# Reading a minibinder's interface with FixK, substitution by substitution

The target is the transcriptional regulator FixK from Chryseobacterium: MIIEEALVSFGAEIKEYKAGEIIFREGEFSTFYYQIKEGQIKLNNYTEDGKEFIQNIFSNGHSFGESLLFVDRPYPMNATAIKDSYILRLPKSNFFKSDQGKPGSLPECLSVYGRKNVL

The starting design is a 91-residue minibinder: QIDEEEYRRLRQRRRYLRINREYFEIFEEASKKFKKRANKAKEAADRLSKKGGGSKEAYEYLKLLGKLMERIFKNFLQDFKQRKQQYKKLR

This is the structural model for those sequences.
Amino acid sequence: MIIEEALVSFGAEIKEYKAGEIIFREGEFSTFYYQIKEGQIKLNNYTEDGKEFIQNIFSNGHSFGESLLFVDRPYPMNATAIKDSYILRLPKSNFFKSDQGKPGSLPECLSVYGRKNVL
Amino acid sequence: QIDEEEYRRLRQRRRYLRINREYFEIFEEASKKFKKRANKAKEAADRLSKKGGGSKEAYEYLKLLGKLMERIFKNFLQDFKQRKQQYKKLR
């Protein structure tokens, strides 16, 4: 609860994903921190002939894909909603922006602390 | 001569191994970077607390940022342990 309020204060938005909708794909570079507000997300890959293998299943309160936020590598897996889900998304740029000076303008404040003194 | 089904199974196994090795490498690299950033965040919050002159909003902001990074790090450590064990099983 406090962490959700902090994410929103830092500029996170809630986005709805329908069952079966892909949140990010293998090969894409990270652009958001993702956290499940409510729902169920799988991390999965497919074989060349379309057979699925599932790496993880996560539910309410879990983050996913966050390991890619701080490394220059594409996602090695997809993230897919198993059922209708509400996901908190915090832009990656909010961790790395150098601009500051807007109290309550969380992206700039978060980025400054993340670069110099807090990350 | 390898039949089509056996060839398909071999390719699937190679893909599993490659994907899990990549996961392990990513988590190792990210683990080091998360730890470094979490330490910096704690030091920054401690400096503001010691000065006593920081605004209540600035101090609370750094504390919330620290909690966010701690949560991300804890989730990452759990995933890292699982991926390391999966990688060992696939070797």

The binder engages FixK with two helices. The first runs from the target's acidic Glu26, Glu48 and Asp49, past Phe53, to the stretch from Glu66 to Arg73. The second lies against the target's greasy Leu7, Phe10 and Phe95 and ends near its polar Asn56.

All structures and binding effects here come from computation, not measurement. Each variant is built on and compared with the current lead, initially the starting design.

## Ile26→Val

Does this variant at least match the current lead?

Result: No, it is predicted to fall short.

Binder Ile26, in the first helix, nestles among target Ser67, Leu68, Arg73 and Pro76. Valine, one carbon smaller, only grazes Arg73, and binder Glu25 loses its salt bridge to that residue. The spot seems to need isoleucine's reach.

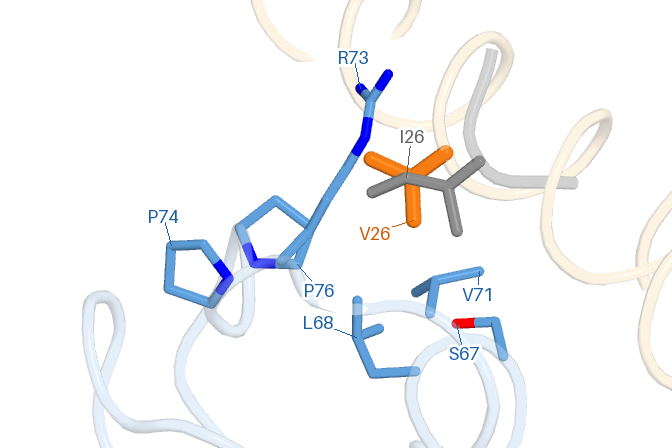
Ile26→Val near target Ser67, Leu68, Arg73 and Pro76, with the old side chain gray, the new one orange and target residues blue. These views use one predicted model apiece and draw its polar contacts as dashes; the text follows the consensus of the predictions, so the two can differ.

## Ile19→Val, Lys36→Arg and Leu68→Ile

Would a colleague be right to expect poorer binding?

Result: No, modelled binding is stronger, and this becomes the current lead.

In the second helix, Ile68 keeps leucine's contacts with target Leu7 and Phe10 but trades Phe95 for Ala6, while binder Leu65 picks up Phe95. Val19 still meets target Asn45 and Phe53, and position 36 has no steady partner either way. A snugger hydrophobic fit is plausible, though no substitution is isolated.

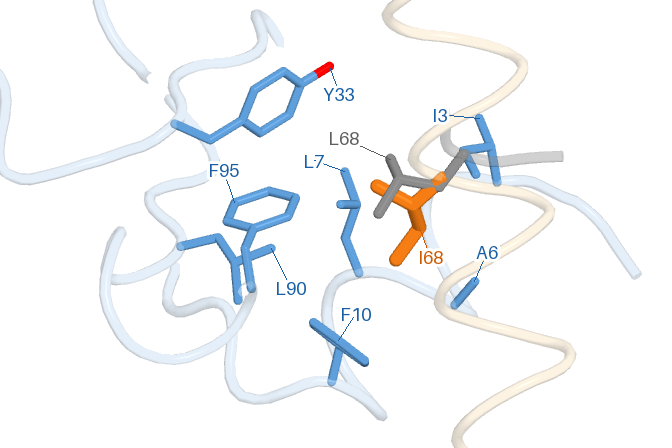
Leu68→Ile among target Ala6, Leu7, Phe10 and Phe95.

## Glu25→Pro and Arg83→Val

Would this pair hurt the binder's grip?

Result: Yes, predicted binding is far weaker.

Binder Glu25 formed a salt bridge with target Arg73, and binder Arg83 hydrogen-bonded to target Gln55 and Asn56. The variant cannot be placed reliably, so its contacts are unknown. Neither new side chain can make those bonds, and proline probably disturbs the first helix.

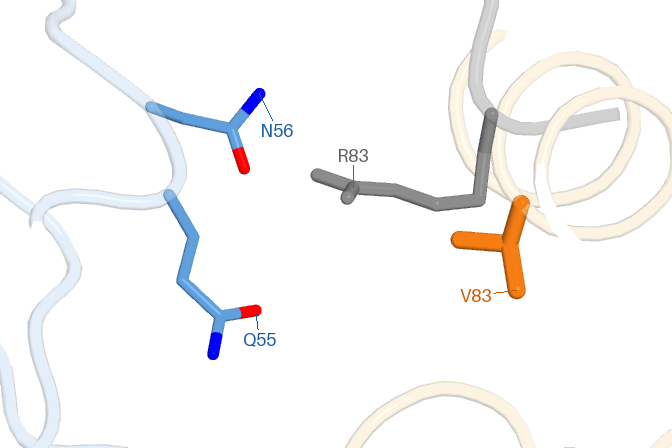
Arg83→Val beside target Gln55 and Asn56.

## Gln12→His and Glu29→Phe

Is this combination beneficial, detrimental or neutral?

Result: Strongly detrimental, by prediction.

Binder Gln12 touched target Thr47, while binder Glu29 rested against target Val71 and paired with Arg73. Again no trustworthy binding arrangement emerges. Replacing an acid with a bulky ring beside that arginine may be costly, but the histidine could share the blame.

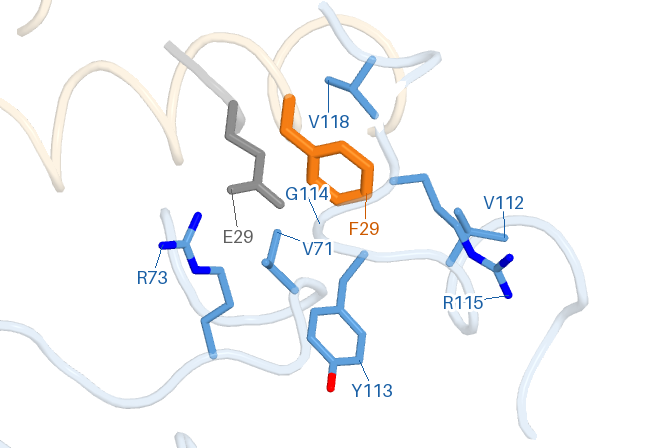
Glu29→Phe near target Val71 and Arg73.

## Arg37→His, Glu57→Trp, Tyr61→Phe and Phe76→His

Does this set raise, lower or preserve binding?

Result: It lowers computed binding.

Binder Arg37 lay against target Phe70 and Phe96, whereas histidine meets Tyr113. Phe61 lacks the hydroxyl of tyrosine and loses its hydrogen bond to the target's Asn94 backbone. Trp57 newly reaches target Phe10 and Leu106, and His76 swaps target Ser67 for a hydrogen bond to Glu66. The binder shifts, and its Leu65 and Ile68 lose hydrophobic contacts, which may outweigh the gains.

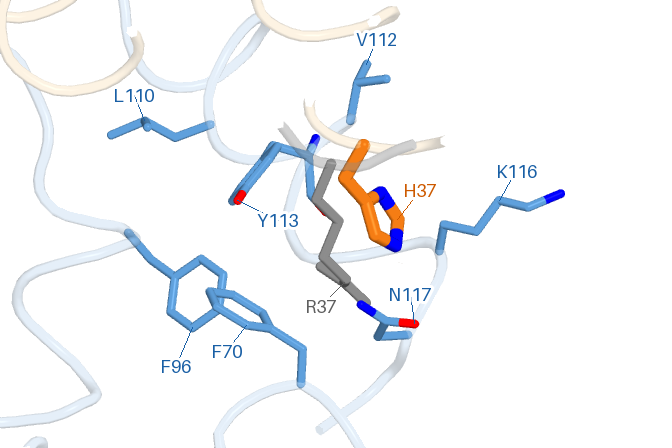
Arg37→His near target Phe70, Phe96 and Tyr113.

## Glu57→Lys

Does this charge reversal keep up with the current lead?

Result: No, it is expected to bind less well.

Binder Glu57, in the second helix, has no steady target partner. Lysine just brushes target Lys102, so repulsion is possible, but so slight a contact explains little. Elsewhere, binder Val19 loses target Phe53 and binder Ile68 loses target Ala6.

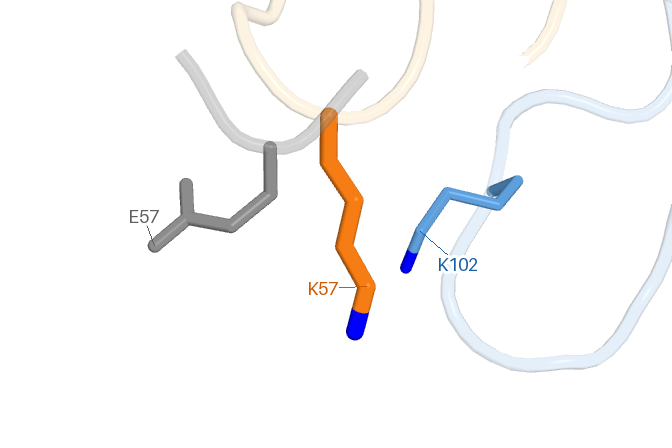
Glu57→Lys near target Lys102.

## Arg71→His and Phe76→Leu

Suppose a colleague says these weaken binding. Is that so?

Result: No, the prediction is stronger binding, and the variant takes over as the current lead.

Both sit in the second helix. His71 keeps arginine's contact with target Ile3 and adds a hydrogen bond to Gln35. Leu76 touches target Glu66 as well as Ser67, and binder Tyr61 gains a hydrogen bond to the target's Lys97 backbone. Smaller side chains may let this helix settle better, though the credit cannot be divided.

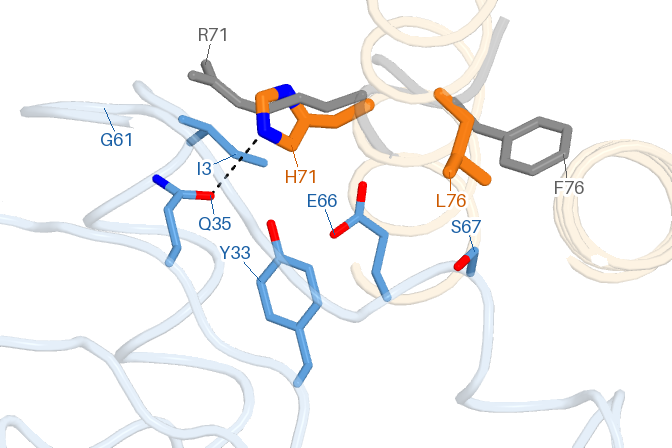
Arg71→His and Phe76→Leu near target Ile3, Gln35, Glu66 and Ser67.

## Ile26→Glu, Arg37→Val and Leu62→Trp

Would these loosen the binder's hold?

Result: Yes, they weaken modelled binding.

Glu26 gains a salt bridge with target Arg73 but gives up Leu68, Val71 and Pro76. Val37 leaves target Phe70 for Leu110, and Trp62 reaches target Asp99 and Leu106, where leucine had no steady contact. Alongside Ile26→Val, this suggests that hydrophobic coverage at position 26 matters more than a charge pair, although the other substitutions blur the comparison.

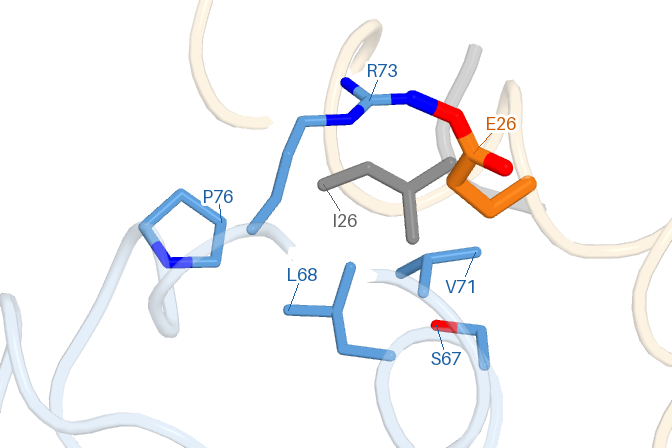
Ile26→Glu among target Ser67, Leu68, Val71, Arg73 and Pro76.

## Arg37→Tyr, Ala41→Gly, Ser55→Asp and Ile72→Tyr

Which label fits: beneficial, detrimental or neutral?

Result: Detrimental, with a large predicted loss.

Binder Ile72 sits against target Tyr33 and Glu66, but tyrosine keeps only Glu66 as the binder moves. Tyr37 meets target Leu106 instead of Phe70. Binder positions 41 and 55 make no steady contact before or after. The ring at 72 may be too bulky, and glycine may loosen the first helix.

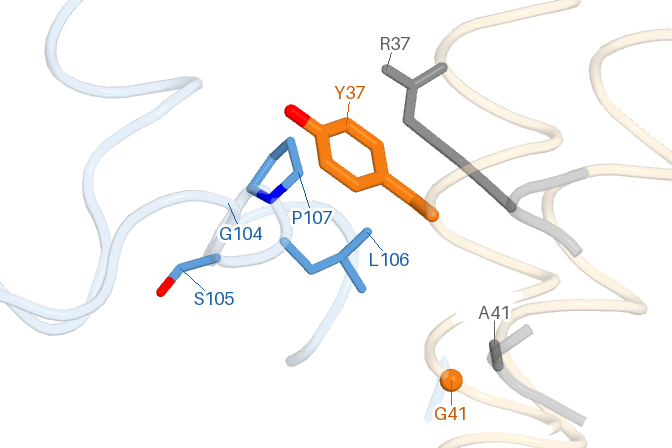
Arg37→Tyr and Ala41→Gly near target Leu106 and Pro107, with the old binder overlaid on the new pose.

## Ile72→Pro and Arg83→His

Does binding rise, fall or hold?

Result: It falls sharply in the prediction.

Pro72 loses target Tyr33 and probably distorts the second helix. The shorter His83 does not maintain arginine's hydrogen bond to target Asn56. The binder slips, taking its Phe34 away from target Leu69 and Phe70.

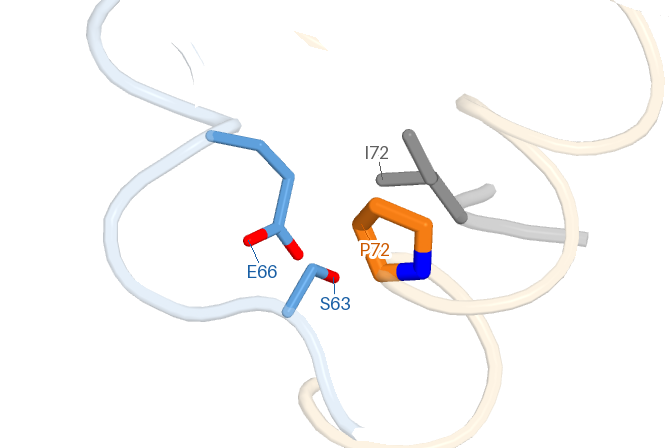
Ile72→Pro near target Ser63 and Glu66, with the old binder overlaid on the new pose.

## Leu65→Met

Is this variant at least as good as the current lead?

Result: Yes, it is predicted to roughly match it, but is not carried forward.

Methionine keeps binder Leu65's contacts with target Phe10 and Phe95 and adds Leu110. This second-helix position apparently accepts either hydrophobic shape.

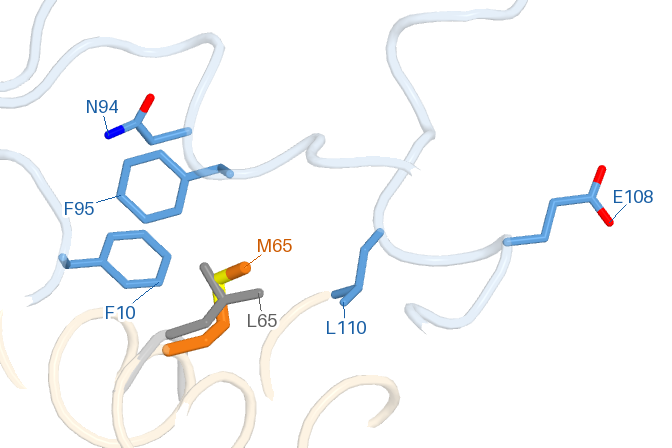
Leu65→Met beside target Phe10, Phe95 and Leu110.

## Phe27→Gln

A colleague suspects this variant binds more poorly. Does it?

Result: No, computed binding improves, making it the current lead.

Binder Phe27, in the first helix, no longer has a steady contact, and glutamine only skims target Ser67. Nearby, binder Glu22 regains target Pro76 and binder Tyr23 gains target Leu43, although binder Glu25 loses its salt bridge. The benefit looks indirect: removing an idle ring may let its neighbors settle.

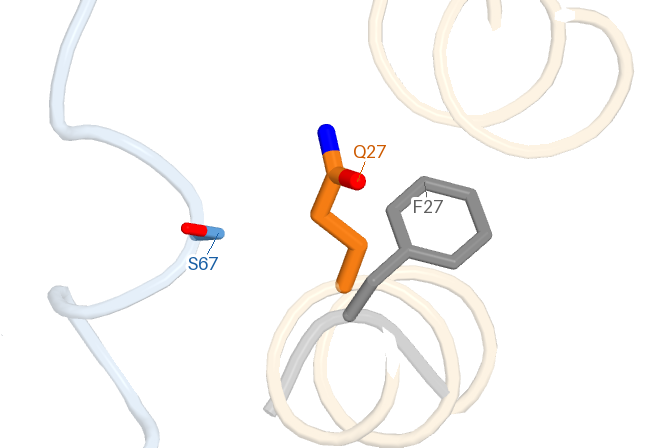
Phe27→Gln beside target Ser67.

## Arg8→Asp, Arg36→Asn, Arg37→Tyr and Leu48→Phe

Would this group cost the binder any grip?

Result: No, predicted binding holds about steady, and the current lead stays.

Asp8 gives up arginine's salt bridge with target Asp49, so that bond seems dispensable here. Tyr37 keeps target Phe70 and adds Val112 while losing a hydrogen bond to the Cys109 backbone. Binder positions 36 and 48 remain without steady partners. Tyrosine at 37 can evidently be tolerated, so it alone is unlikely to explain the earlier large loss.

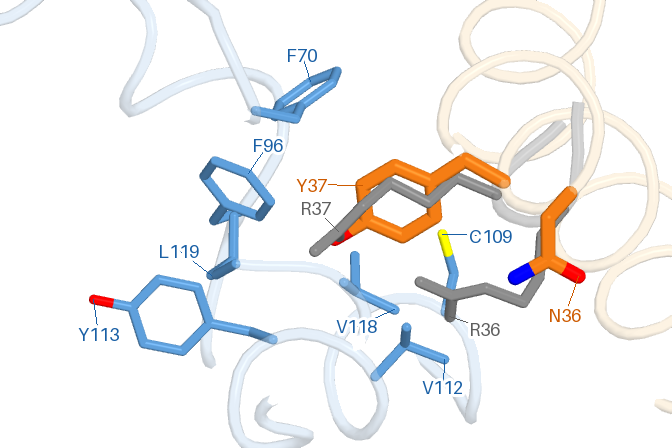
Arg37→Tyr and Arg36→Asn near target Phe70, Cys109 and Val112.

## Gln12→Asp, Lys33→Ile, Phe34→Tyr and Asp79→Asn

Beneficial, detrimental or neutral?

Result: Beneficial, by prediction, and this is now the current lead.

Tyr34 keeps the ring against target Leu69 and Phe70 and adds a hydrogen bond to the Glu66 backbone. Ile33 replaces lysine's hydrogen bond to the target's Phe70 backbone with a nonpolar contact. Asn79 removes a negative charge near target Glu66 and meets Phe58, though a hydrogen bond to target His62 goes. Asp12 keeps target Thr47 and adds Phe53, but sits near the like-charged Asp49. Several of these could help, and none is tested alone.

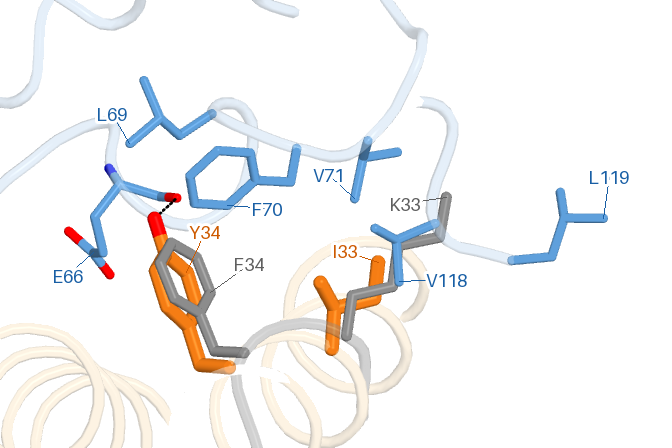
Phe34→Tyr and Lys33→Ile beside target Glu66, Leu69 and Phe70.

## Arg15→Val, Lys40→Arg and Glu57→Pro

Do these raise, lower or preserve binding?

Result: They lower expected binding.

Binder Arg15 forms a salt bridge with target Glu26, whereas valine just touches Thr47. Arg40 drops lysine's contact with target Pro107, and Pro57 newly meets target Gln100. The lost charge pair is a reasonable suspect, though every replacement of binder Glu57 has also accompanied a decline.

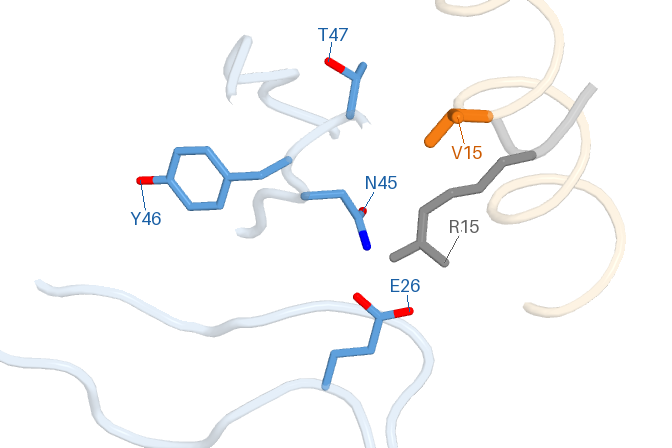
Arg15→Val near target Glu26 and Thr47.

## Tyr23→Lys, Arg36→Val and Ile68→Met

Does this variant clear the bar set by the current lead?

Result: No, its modelled binding falls short.

Lys23 keeps target Met77 and hydrogen-bonds to Asn56, but loses tyrosine's contact with Leu43. Met68 retains target Phe10 and Phe95 while exchanging Ala6 and Leu7 for Ile2. Position 36 still has no steady partner. The binder shifts, perhaps because flexible chains locate it less firmly than a ring and a branched side chain.

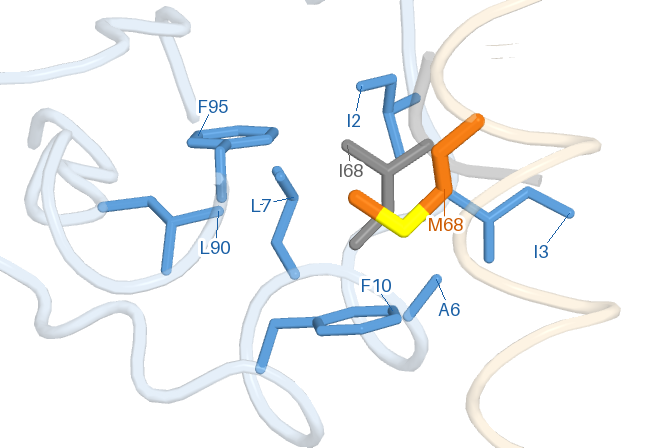
Ile68→Met among target Ile2, Ala6, Leu7, Phe10 and Phe95.

## Ala30→Tyr, Ile72→Met, Asn75→Asp and Arg83→Gln

Is a colleague right to anticipate weaker binding?

Result: Yes, the predicted drop is large.

Tyr30 extends alanine's contact with target Ser67 to Phe70 and Val71, while binder Glu29 and Ile33 lose their hold there, suggesting crowding. Met72 keeps target Tyr33 and Phe95 but loses Glu66. Asp75 hydrogen-bonds to target Ser63, which asparagine only grazed, yet brings a negative charge near Glu66. Gln83 keeps the hydrogen bond to target Asn56, so that bond alone does not secure the interface.

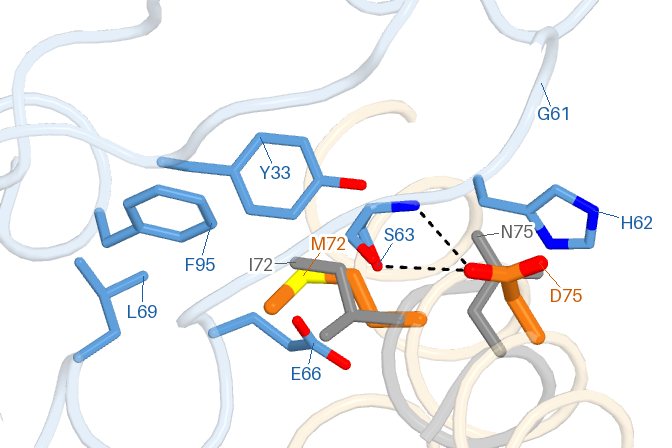
Ile72→Met and Asn75→Asp near target Tyr33, Ser63, Glu66 and Phe95.

## The final design

The best design overall carries Gln12→Asp, Ile19→Val, Phe27→Gln, Lys33→Ile, Phe34→Tyr, Lys36→Arg, Leu68→Ile, Arg71→His, Phe76→Leu and Asp79→Asn. It is predicted to bind far better than the start, with a confidently modelled interface.

Its sequence is: QIDEEEYRRLRDRRRYLRVNREYFEIQEEASKIYKRRANKAKEAADRLSKKGGGSKEAYEYLKLLGKIMEHIFKNLLQNFKQRKQQYKKLR

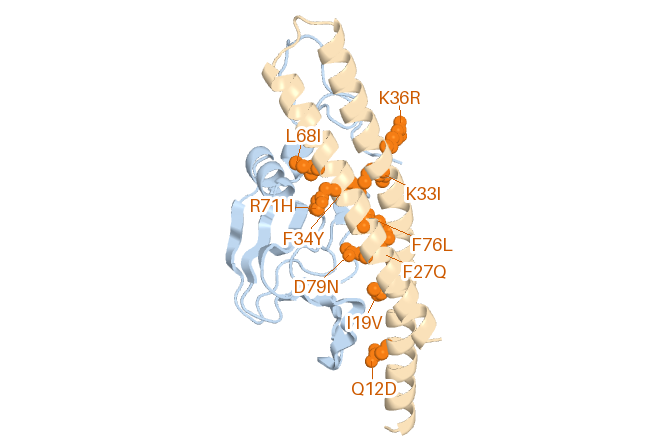
The final complex, with the target pale blue, the binder pale orange and side chains that differ from the start as orange spheres.

## What FixK wants from a binder

The predictions favor a well-fitted hydrophobic face on the second helix. Binder Tyr61, Leu64, Leu65 and Ile68 cover target Phe10, with Tyr61 also hydrogen-bonding to the target backbone and methionine acceptable at 65. Binder Ile72 sits against target Tyr33, flanked by His71 and Leu76. Beyond them, the favored design has neutral Asn79 and a long Arg83 reaching target Asn56. Every variant altering 72 or 83 is predicted to be far worse, though neither is changed alone.

On the first helix, the predictions favor isoleucine at 26, a small residue at 30, and Ile33 and Tyr34 against target Phe70. They also favor glutamine over phenylalanine at 27, and keeping Tyr23 by target Met77 and Arg15 opposite target Glu26.

They disfavor shortening binder Ile26, lysine at 57, prolines within the helices, and bulky rings at 29, 30 or 72, although only the first two are tested in isolation. A new salt bridge or hydrogen bond seems a poor trade when it displaces hydrophobic contacts.